# A nanobody against the copper chaperone CopZ

The target is the copper chaperone CopZ from Halogranum: MSHRERLTVTAIDCTGCKETILRALQRVDGVQRATVDHLSGTVEVLVDGDVSVGDLRATMERLGYDANP

The starting design is a nanobody (VHH): QVQLQESGGGLVQAGGSLRLSCVASGRTSSDSIDVWFRQAPGKERKFVAAIDNDGTSYAESVKGRFTISRDNAKNTVHLQMNSLKPEDTAVYYCHSAEYNTPGGYWGKGTQVTVSS

A model of the two together, with the target as the first chain:
Amino acid sequence: MSHRERLTVTAIDCTGCKETILRALQRVDGVQRATVDHLSGTVEVLVDGDVSVGDLRATMERLGYDANP
Amino acid sequence: QVQLQESGGGLVQAGGSLRLSCVASGRTSSDSIDVWFRQAPGKERKFVAAIDNDGTSYAESVKGRFTISRDNAKNTVHLQMNSLKPEDTAVYYCHSAEYNTPGGYWGKGTQVTVSS
Repeated sequence: MSHRERLTVTAIDCTGCKETILRALQRVDGVQRATVDHLSGTVEVLVDGDVSVGDLRATMERLGYDANP
Repeated sequence: QVQLQESGGGLVQAGGSLRLSCVASGRTSSDSIDVWFRQAPGKERKFVAAIDNDGTSYAESVKGRFTISRDNAKNTVHLQMNSLKPEDTAVYYCHSAEYNTPGGYWGKGTQVTVSS
């Protein structure tokens, strides 16, 4: 079952940050769609029920970003 | 364990160029994302550029001036920095993460100082 998760990611300040985050999220098994608003630092992800906000936070931290649900 | 070592930093005059390198050891996969960040004194660490097998991305402040590249055979990522400005003064860190493996790794940083 799909659901939406939302994270606030610090230090997103440009389009390149958004592109990097979107590419990485699309590689996560169970991620169906993702959007990034670099002005607000909001990342919204449509995921399968097995993917948690913790998994998404770990992905952001793997890229070197700080992320909070 | 992956270990990262940056090199190529230094002091350069505005308008000059530097080439940073980041050598990874202990990596087991080429399906990775490599990112350069920088941190100026008293400021938050900020994204500069990223590269993976699918492409590259750049912060707006460096587009057209910096070029990220990597040599997977040598486990090395480069950042070619042209038309340097005093605002580019920072410690530059490389960061590497494998898409299929938990964890990301940070280098110790290399100082870049651009004088006016």

All structures and effects on binding described here are computed estimates that have not been tested experimentally. Numbering is sequential along each chain and follows no antibody scheme.

The nanobody sits against the target's helices and neighboring loops, using both framework and CDRs. Its framework Phe47 covers the target's Cys14, Gly16, Cys17, Thr20 and Tyr65, while its Phe37, Arg45, His95 and Trp106 gather around the target's Gly64. Salt bridges link the binder's Asp31 and Asp54 to Arg27, its Asp52 to Arg23, and its Lys46 to Asp13. Each candidate is made from the working design, the best up to that point, and compared with it.

## 1. Candidate P102Q

Pro102, in the binder's CDR3, only grazes the target's Arg62. After P102Q, the binder is predicted to show about the same affinity as the working design. Gln102 brushes the target's Ala58 and Arg62, apparently too lightly to matter, and the binder's Ser57 switches a hydrogen bond from Thr20 to Glu19. The starting design stays in place.

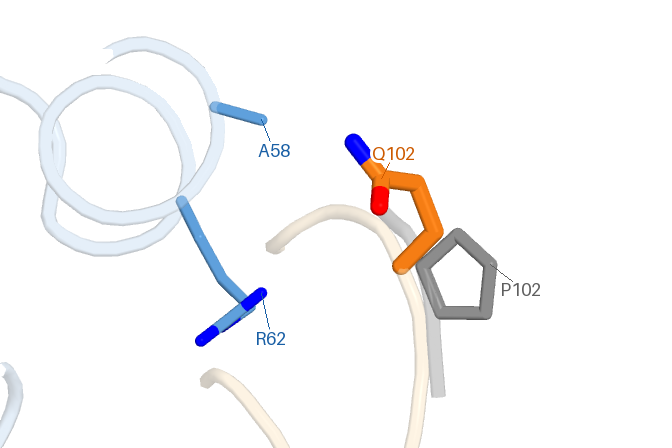
P102Q is shown near Ala58 and Arg62, with the old side chain gray, the new one orange and the target's residues blue. Here and below, any dashes link polar atoms that lie close in one sampled model; the description keeps to bonds found in a majority of the models.

## 2. Candidate G104A

Gly104, also in CDR3, has no lasting contact with the target. Introducing G104A leaves predicted affinity roughly where it was. The added methyl group meets the target's Arg62, as does a new hydrogen bond from the backbone of the binder's Glu98, but these contacts bring no clear benefit. The working design is unchanged.

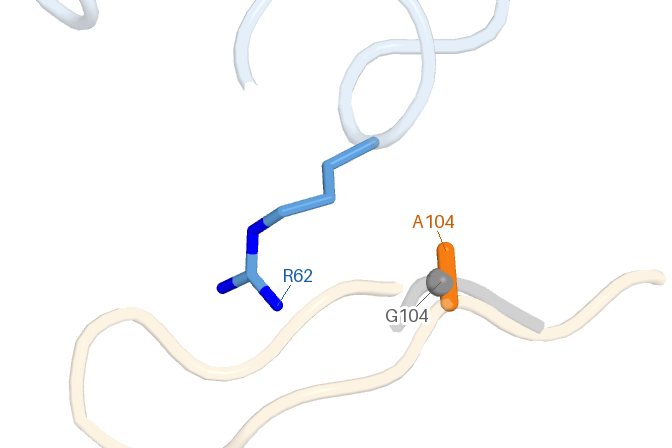
G104A is shown beside the target's Arg62.

## 3. Candidate S57N + P102Q + G104A

Ser57, in CDR2, lies against the target's Gly16 and hydrogen-bonds to Thr20 and Arg23. Pro102 grazes Arg62, and Gly104 has no steady partner. Should S57N + P102Q + G104A be made, recognition of the target is expected to improve.

Asn57 stays on Gly16 and hydrogen-bonds to Glu19 and Arg23, which suits an amide that can both donate and accept. Gln102 hydrogen-bonds to Arg62, and Ala104 rests against it. The binder's Ile33 moves from Leu63 to Thr20, and its Asp54 loses the salt bridge to Arg27. Since the CDR3 replacements were individually neutral, Asn57 may be responsible, but so may the combination. All three enter the working design.

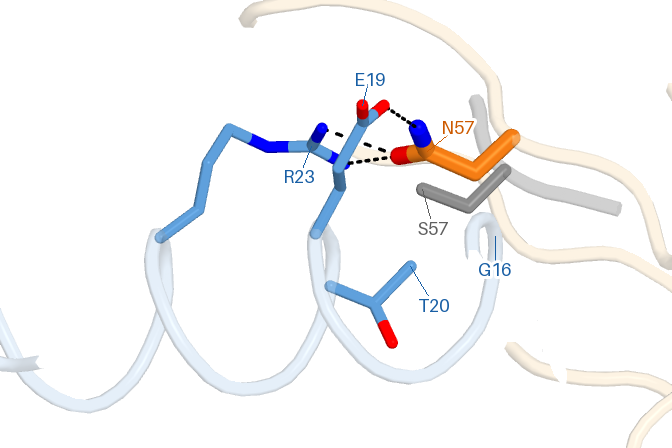
S57N is shown with the target's Gly16, Glu19, Thr20 and Arg23.

## 4. Candidate A50V

Ala50, in CDR2, sits against the target's Thr20. When introduced into this binder, A50V is predicted to impair binding severely. The complex cannot be modeled with confidence, so no new contacts can be described. A branched side chain probably does not fit where a methyl group already reaches the helix. Ala50 stays.

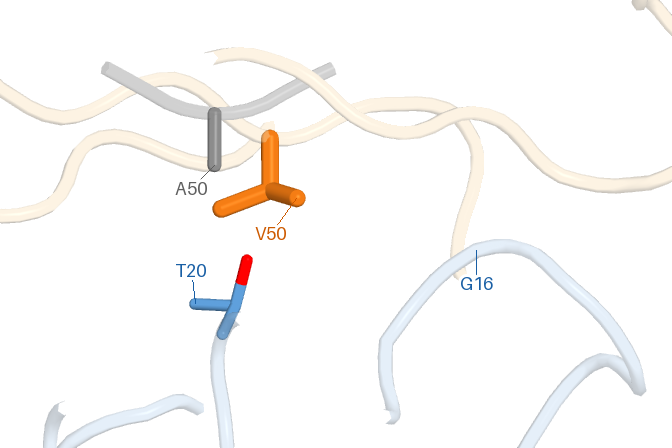
A50V is shown near the target's Gly16 and Thr20.

## 5. Candidate N57Q

The binder's Asn57 touches the target's Gly16 and hydrogen-bonds to Glu19 and Arg23. With N57Q in place, the binder is predicted to underperform the working design. Gln57 touches Gly16 and Glu19 without those hydrogen bonds, suggesting that the extra methylene carries the amide out of position. The binder's Ala50 also leaves Thr20, although its Asp54 gains a salt bridge to Arg23. Asn57 is retained.

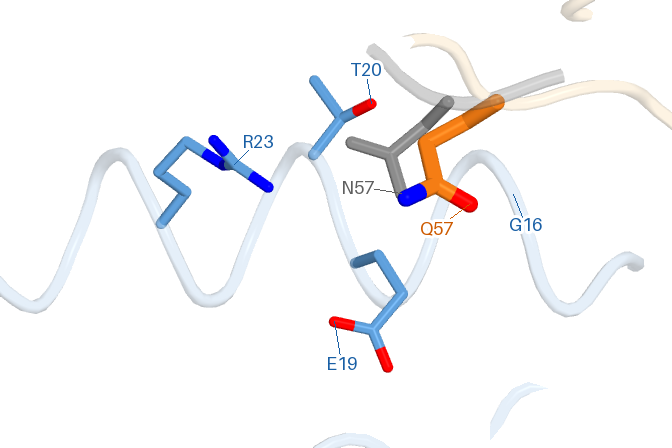
N57Q is shown with the target's Gly16, Glu19, Thr20 and Arg23.

## 6. Candidate N57H

This replacement puts an imidazole ring where Asn57 links the target's Glu19 and Arg23. Against the target, N57H makes for a worse binder in the model. His57 instead contacts Cys14 and Gly16, hydrogen-bonding to the Gly16 backbone. The binder's Asp54 pairs with Arg23, but its framework loses the contacts of Phe37 with Tyr65, Lys46 with Asp13, and Phe47 with Gly16. The ring seems to fit only by disturbing the wider interface, and it is not adopted.

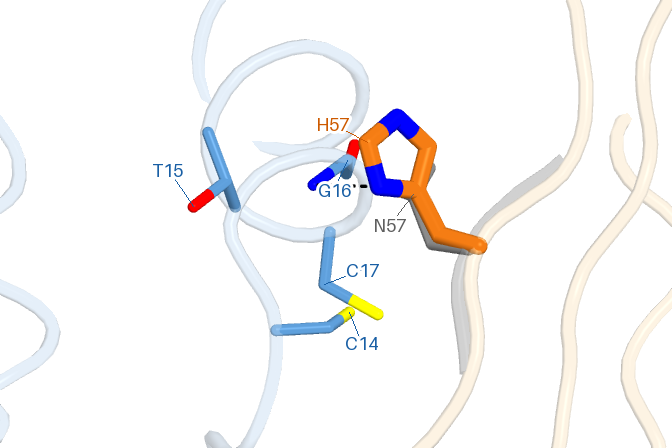
N57H is shown with the target's Cys14, Thr15, Gly16 and Cys17, with the old binder laid onto the new pose.

## 7. Candidate I33L + N57S + Q102P

Ile33, in CDR1, contacts the target's Thr20. The other replacements restore starting residues where Asn57 hydrogen-bonds to Glu19 and Arg23 and Gln102 to Arg62. After I33L + N57S + Q102P, the binder shows a large loss in predicted affinity. No reliable pose emerges, and this candidate alone cannot tell which replacement is responsible. None is carried forward from it.

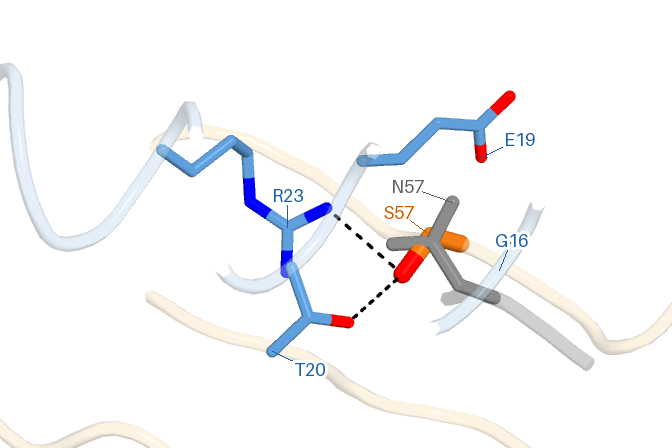
N57S is shown near the target's Gly16, Glu19, Thr20 and Arg23.

## 8. Candidate I33L

Here only Ile33, resting on the target's Thr20, is replaced. Introducing I33L raises the binder's predicted affinity. Leu33 keeps that contact, and the binder's framework Glu44 gains a hydrogen bond to the target's Thr10. Leucine branches farther from the backbone, which may let the nanobody settle more comfortably. This suggests that the previous loss involved the reversions at 57 and 102. Leu33 joins the working design.

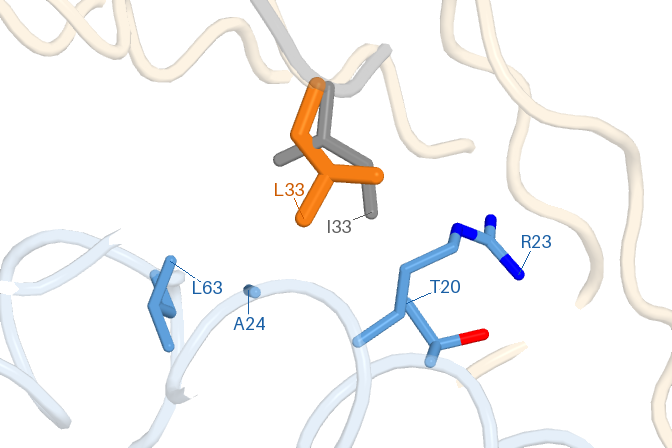
I33L is shown with the target's Thr20, Arg23, Ala24 and Leu63.

## 9. Candidate A97N

Ala97, in CDR3, makes only glancing contact with the target's Arg62 and Leu63. Should A97N be made, recognition is expected to deteriorate. Asn97 lies more closely against both residues but gains no hydrogen bond, and the binder's Asn57 loses some contact with Thr20. A polar amide may be paying to shed water beside a leucine without finding a partner. The replacement is dropped.

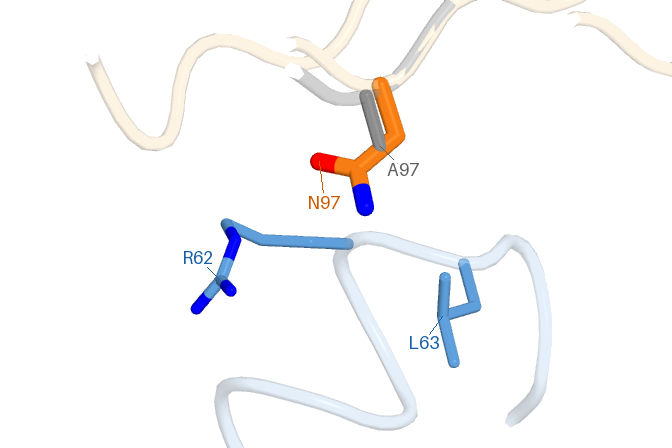
A97N is shown beside the target's Arg62 and Leu63.

## 10. Candidate A97L

Ala97, at the edge of the target's Arg62 and Leu63, now gives way to a larger nonpolar residue. When introduced into this binder, A97L is predicted to improve binding. Leu97 still only skims those residues, and Asn57 loses the same Thr20 contact as with A97N, so the contacts do not explain the gain. Nonpolar character may simply suit this spot better than an amide. Leu97 enters the working design.

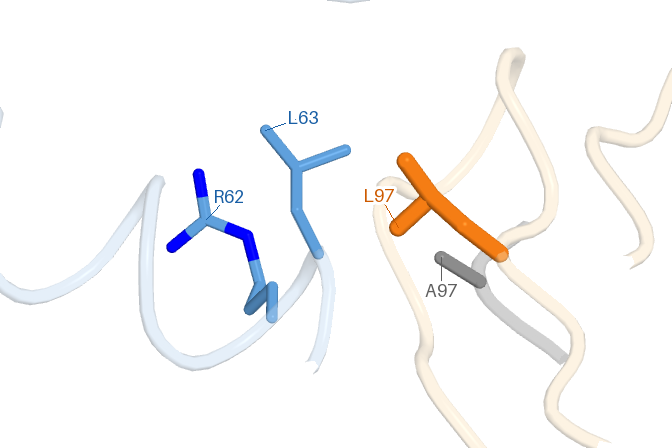
A97L is shown beside the target's Arg62 and Leu63.

## 11. Candidate D52Y

Asp52, in CDR2, lies against the target's Arg23 and forms a salt bridge with it. With D52Y in place, the binder is predicted to fall far below the working design. The model gives no trustworthy arrangement of the complex. Tyrosine removes the negative charge and adds a bulky ring, and either could be the cause. Asp52 stays.

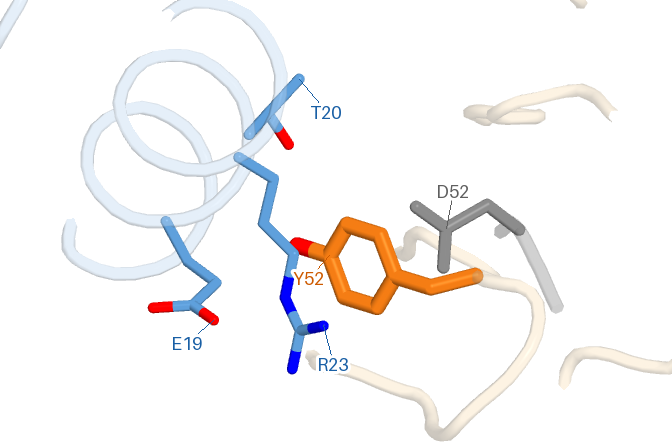
D52Y is shown near the target's Glu19, Thr20 and Arg23.

## 12. Candidate N57T

In the current working design, Asn57 touches the target's Gly16 and hydrogen-bonds to Glu19, Thr20 and Arg23. N57T makes for a much worse binder in the prediction. Thr57 touches Gly16 and Glu19 but hydrogen-bonds only to Thr20. The binder's Leu97 moves closer to Leu63, while its Glu44 and His95 lose contacts with Ala11 and Gly64, respectively. As with glutamine and histidine, the side-chain link between Glu19 and Arg23 disappears, which likely contributes. Asn57 is kept.

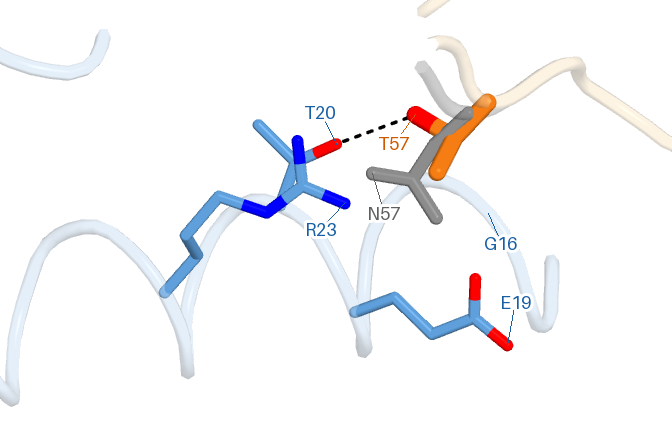
N57T is shown with the target's Gly16, Glu19, Thr20 and Arg23.

## 13. Candidate D31G + G55E + Y99F

Asp31 in CDR1 forms a salt bridge with the target's Arg27, Gly55 in CDR2 grazes Arg23, and Tyr99 in CDR3 covers Ala24 and Arg27. After D31G + G55E + Y99F, predicted affinity drops sharply.

Gly31 has no steady contact, Phe99 keeps only Arg27, and the binder's Asn57 and Glu44 lose their hydrogen bonds to Glu19 and Ala11. New salt bridges from the binder's Glu55 to Arg23 and Asp52 to Arg27 apparently do not compensate. No single replacement can be blamed, and none is kept.

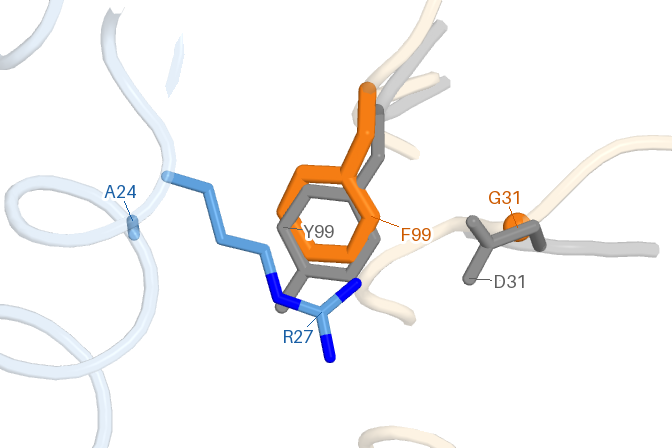
Y99F and D31G are shown with the target's Ala24 and Arg27.

## 14. Candidate D54Q

Asp54, in CDR2, now has only marginal contact with the target's Arg23. Introducing D54Q keeps predicted affinity about the same. Gln54 lies against Arg23, and the lost charge seems dispensable, perhaps because the binder's Asp52 already pairs with that arginine. The working design retains Asp54.

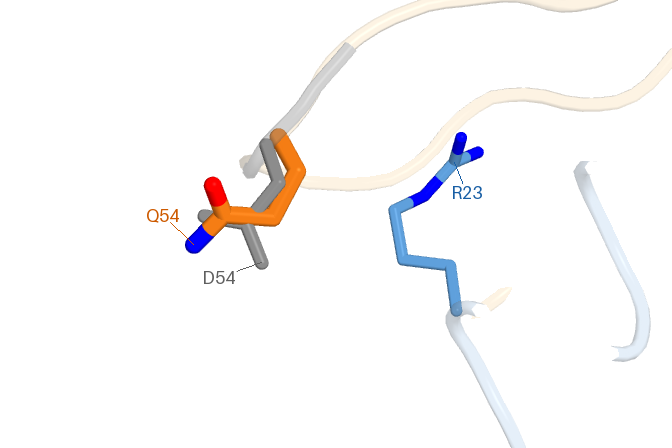
D54Q is shown beside the target's Arg23.

## 15. Candidate D31N + A50M + D54R

The binder's Asp31 pairs with the target's Arg27, Ala50 meets Thr20, and Asp54 brushes Arg23. Should D31N + A50M + D54R be made, recognition is expected to deteriorate greatly. No dependable pose is found. Removing a salt bridge, crowding Thr20 and placing a positive charge near arginines are all plausible causes that cannot be separated here. The working design stands.

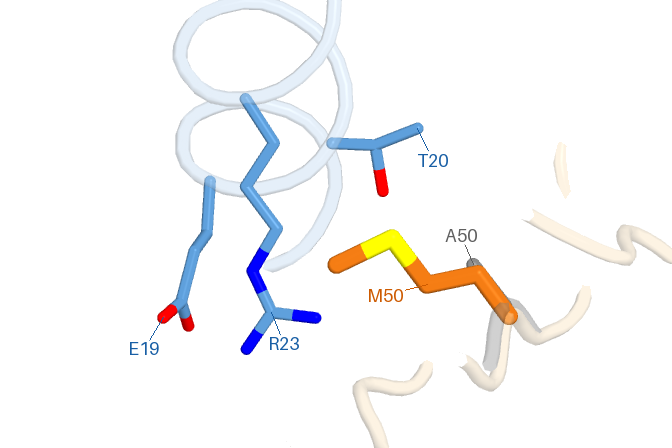
A50M is shown near the target's Glu19, Thr20 and Arg23.

## 16. Candidate D31N + N57S + Q102Y

The binder's Asp31 pairs with the target's Arg27, Asn57 hydrogen-bonds to Glu19, Thr20 and Arg23, and Gln102 now only skirts Arg27, Val28 and Arg62. Together, D31N + N57S + Q102Y are predicted to impair binding severely.

Asn31 has no lasting contact, though the binder's Asp54 takes over the salt bridge to Arg27. Ser57 keeps hydrogen bonds to Glu19 and Arg23 but not Thr20. Tyr102 reaches Val28 and Thr59 and hydrogen-bonds to the Ala24 backbone, while the binder's Glu44 and His95 lose Ala11 and Gly64. The new contacts may come at the cost of shifting the nanobody, but the individual effects are unresolved. The candidate is set aside.

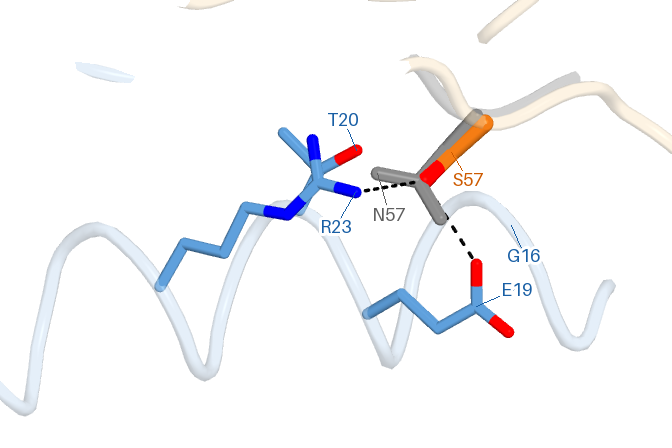
N57S is shown with the target's Gly16, Glu19, Thr20 and Arg23.

## The best design

The best design is candidate 10, carrying I33L + S57N + A97L + P102Q + G104A. It is predicted to bind far better than the starting design, with a confidently modeled interface.

Its sequence is: QVQLQESGGGLVQAGGSLRLSCVASGRTSSDSLDVWFRQAPGKERKFVAAIDNDGTNYAESVKGRFTISRDNAKNTVHLQMNSLKPEDTAVYYCHSLEYNTQGAYWGKGTQVTVSS

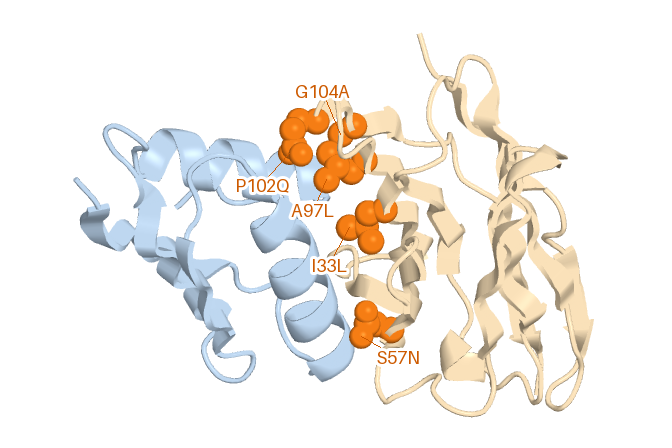
The whole final complex is shown with the target pale blue, the binder pale orange and the side chains that differ from the start as orange spheres.

## What this target wants from a binder

The predictions favor a close fit along the target's helix from Gly16 to Arg27. On the binder, that means small Ala50 and nonpolar Leu33 against Thr20, and Asn57 hydrogen-bonding to Glu19, Thr20 and Arg23. Acidic Asp52 and Asp31 meet Arg23 and Arg27, and aromatic Tyr99 covers Ala24 and Arg27, although Asp31 and Tyr99 were only changed in combinations.

Near the target's Arg62 and Leu63, the models prefer leucine at binder position 97 to alanine or asparagine. Gln102 and Ala104 are favored only as part of the set that introduced Asn57, and position 54 tolerates glutamine. The remaining interface was never varied: the binder's Phe47 covers the target's cysteines, its Phe37, Arg45, His95 and Trp106 surround Gly64, and its Glu44 and Lys46 hold Ala11 and Asp13.

The predictions argue against added bulk at position 50, tyrosine in place of Asp52, and glutamine, histidine or threonine at 57. Every combination that removes Asp31 also fares much worse. Extra contacts alone are a poor guide, since several candidates gain them while losing predicted affinity.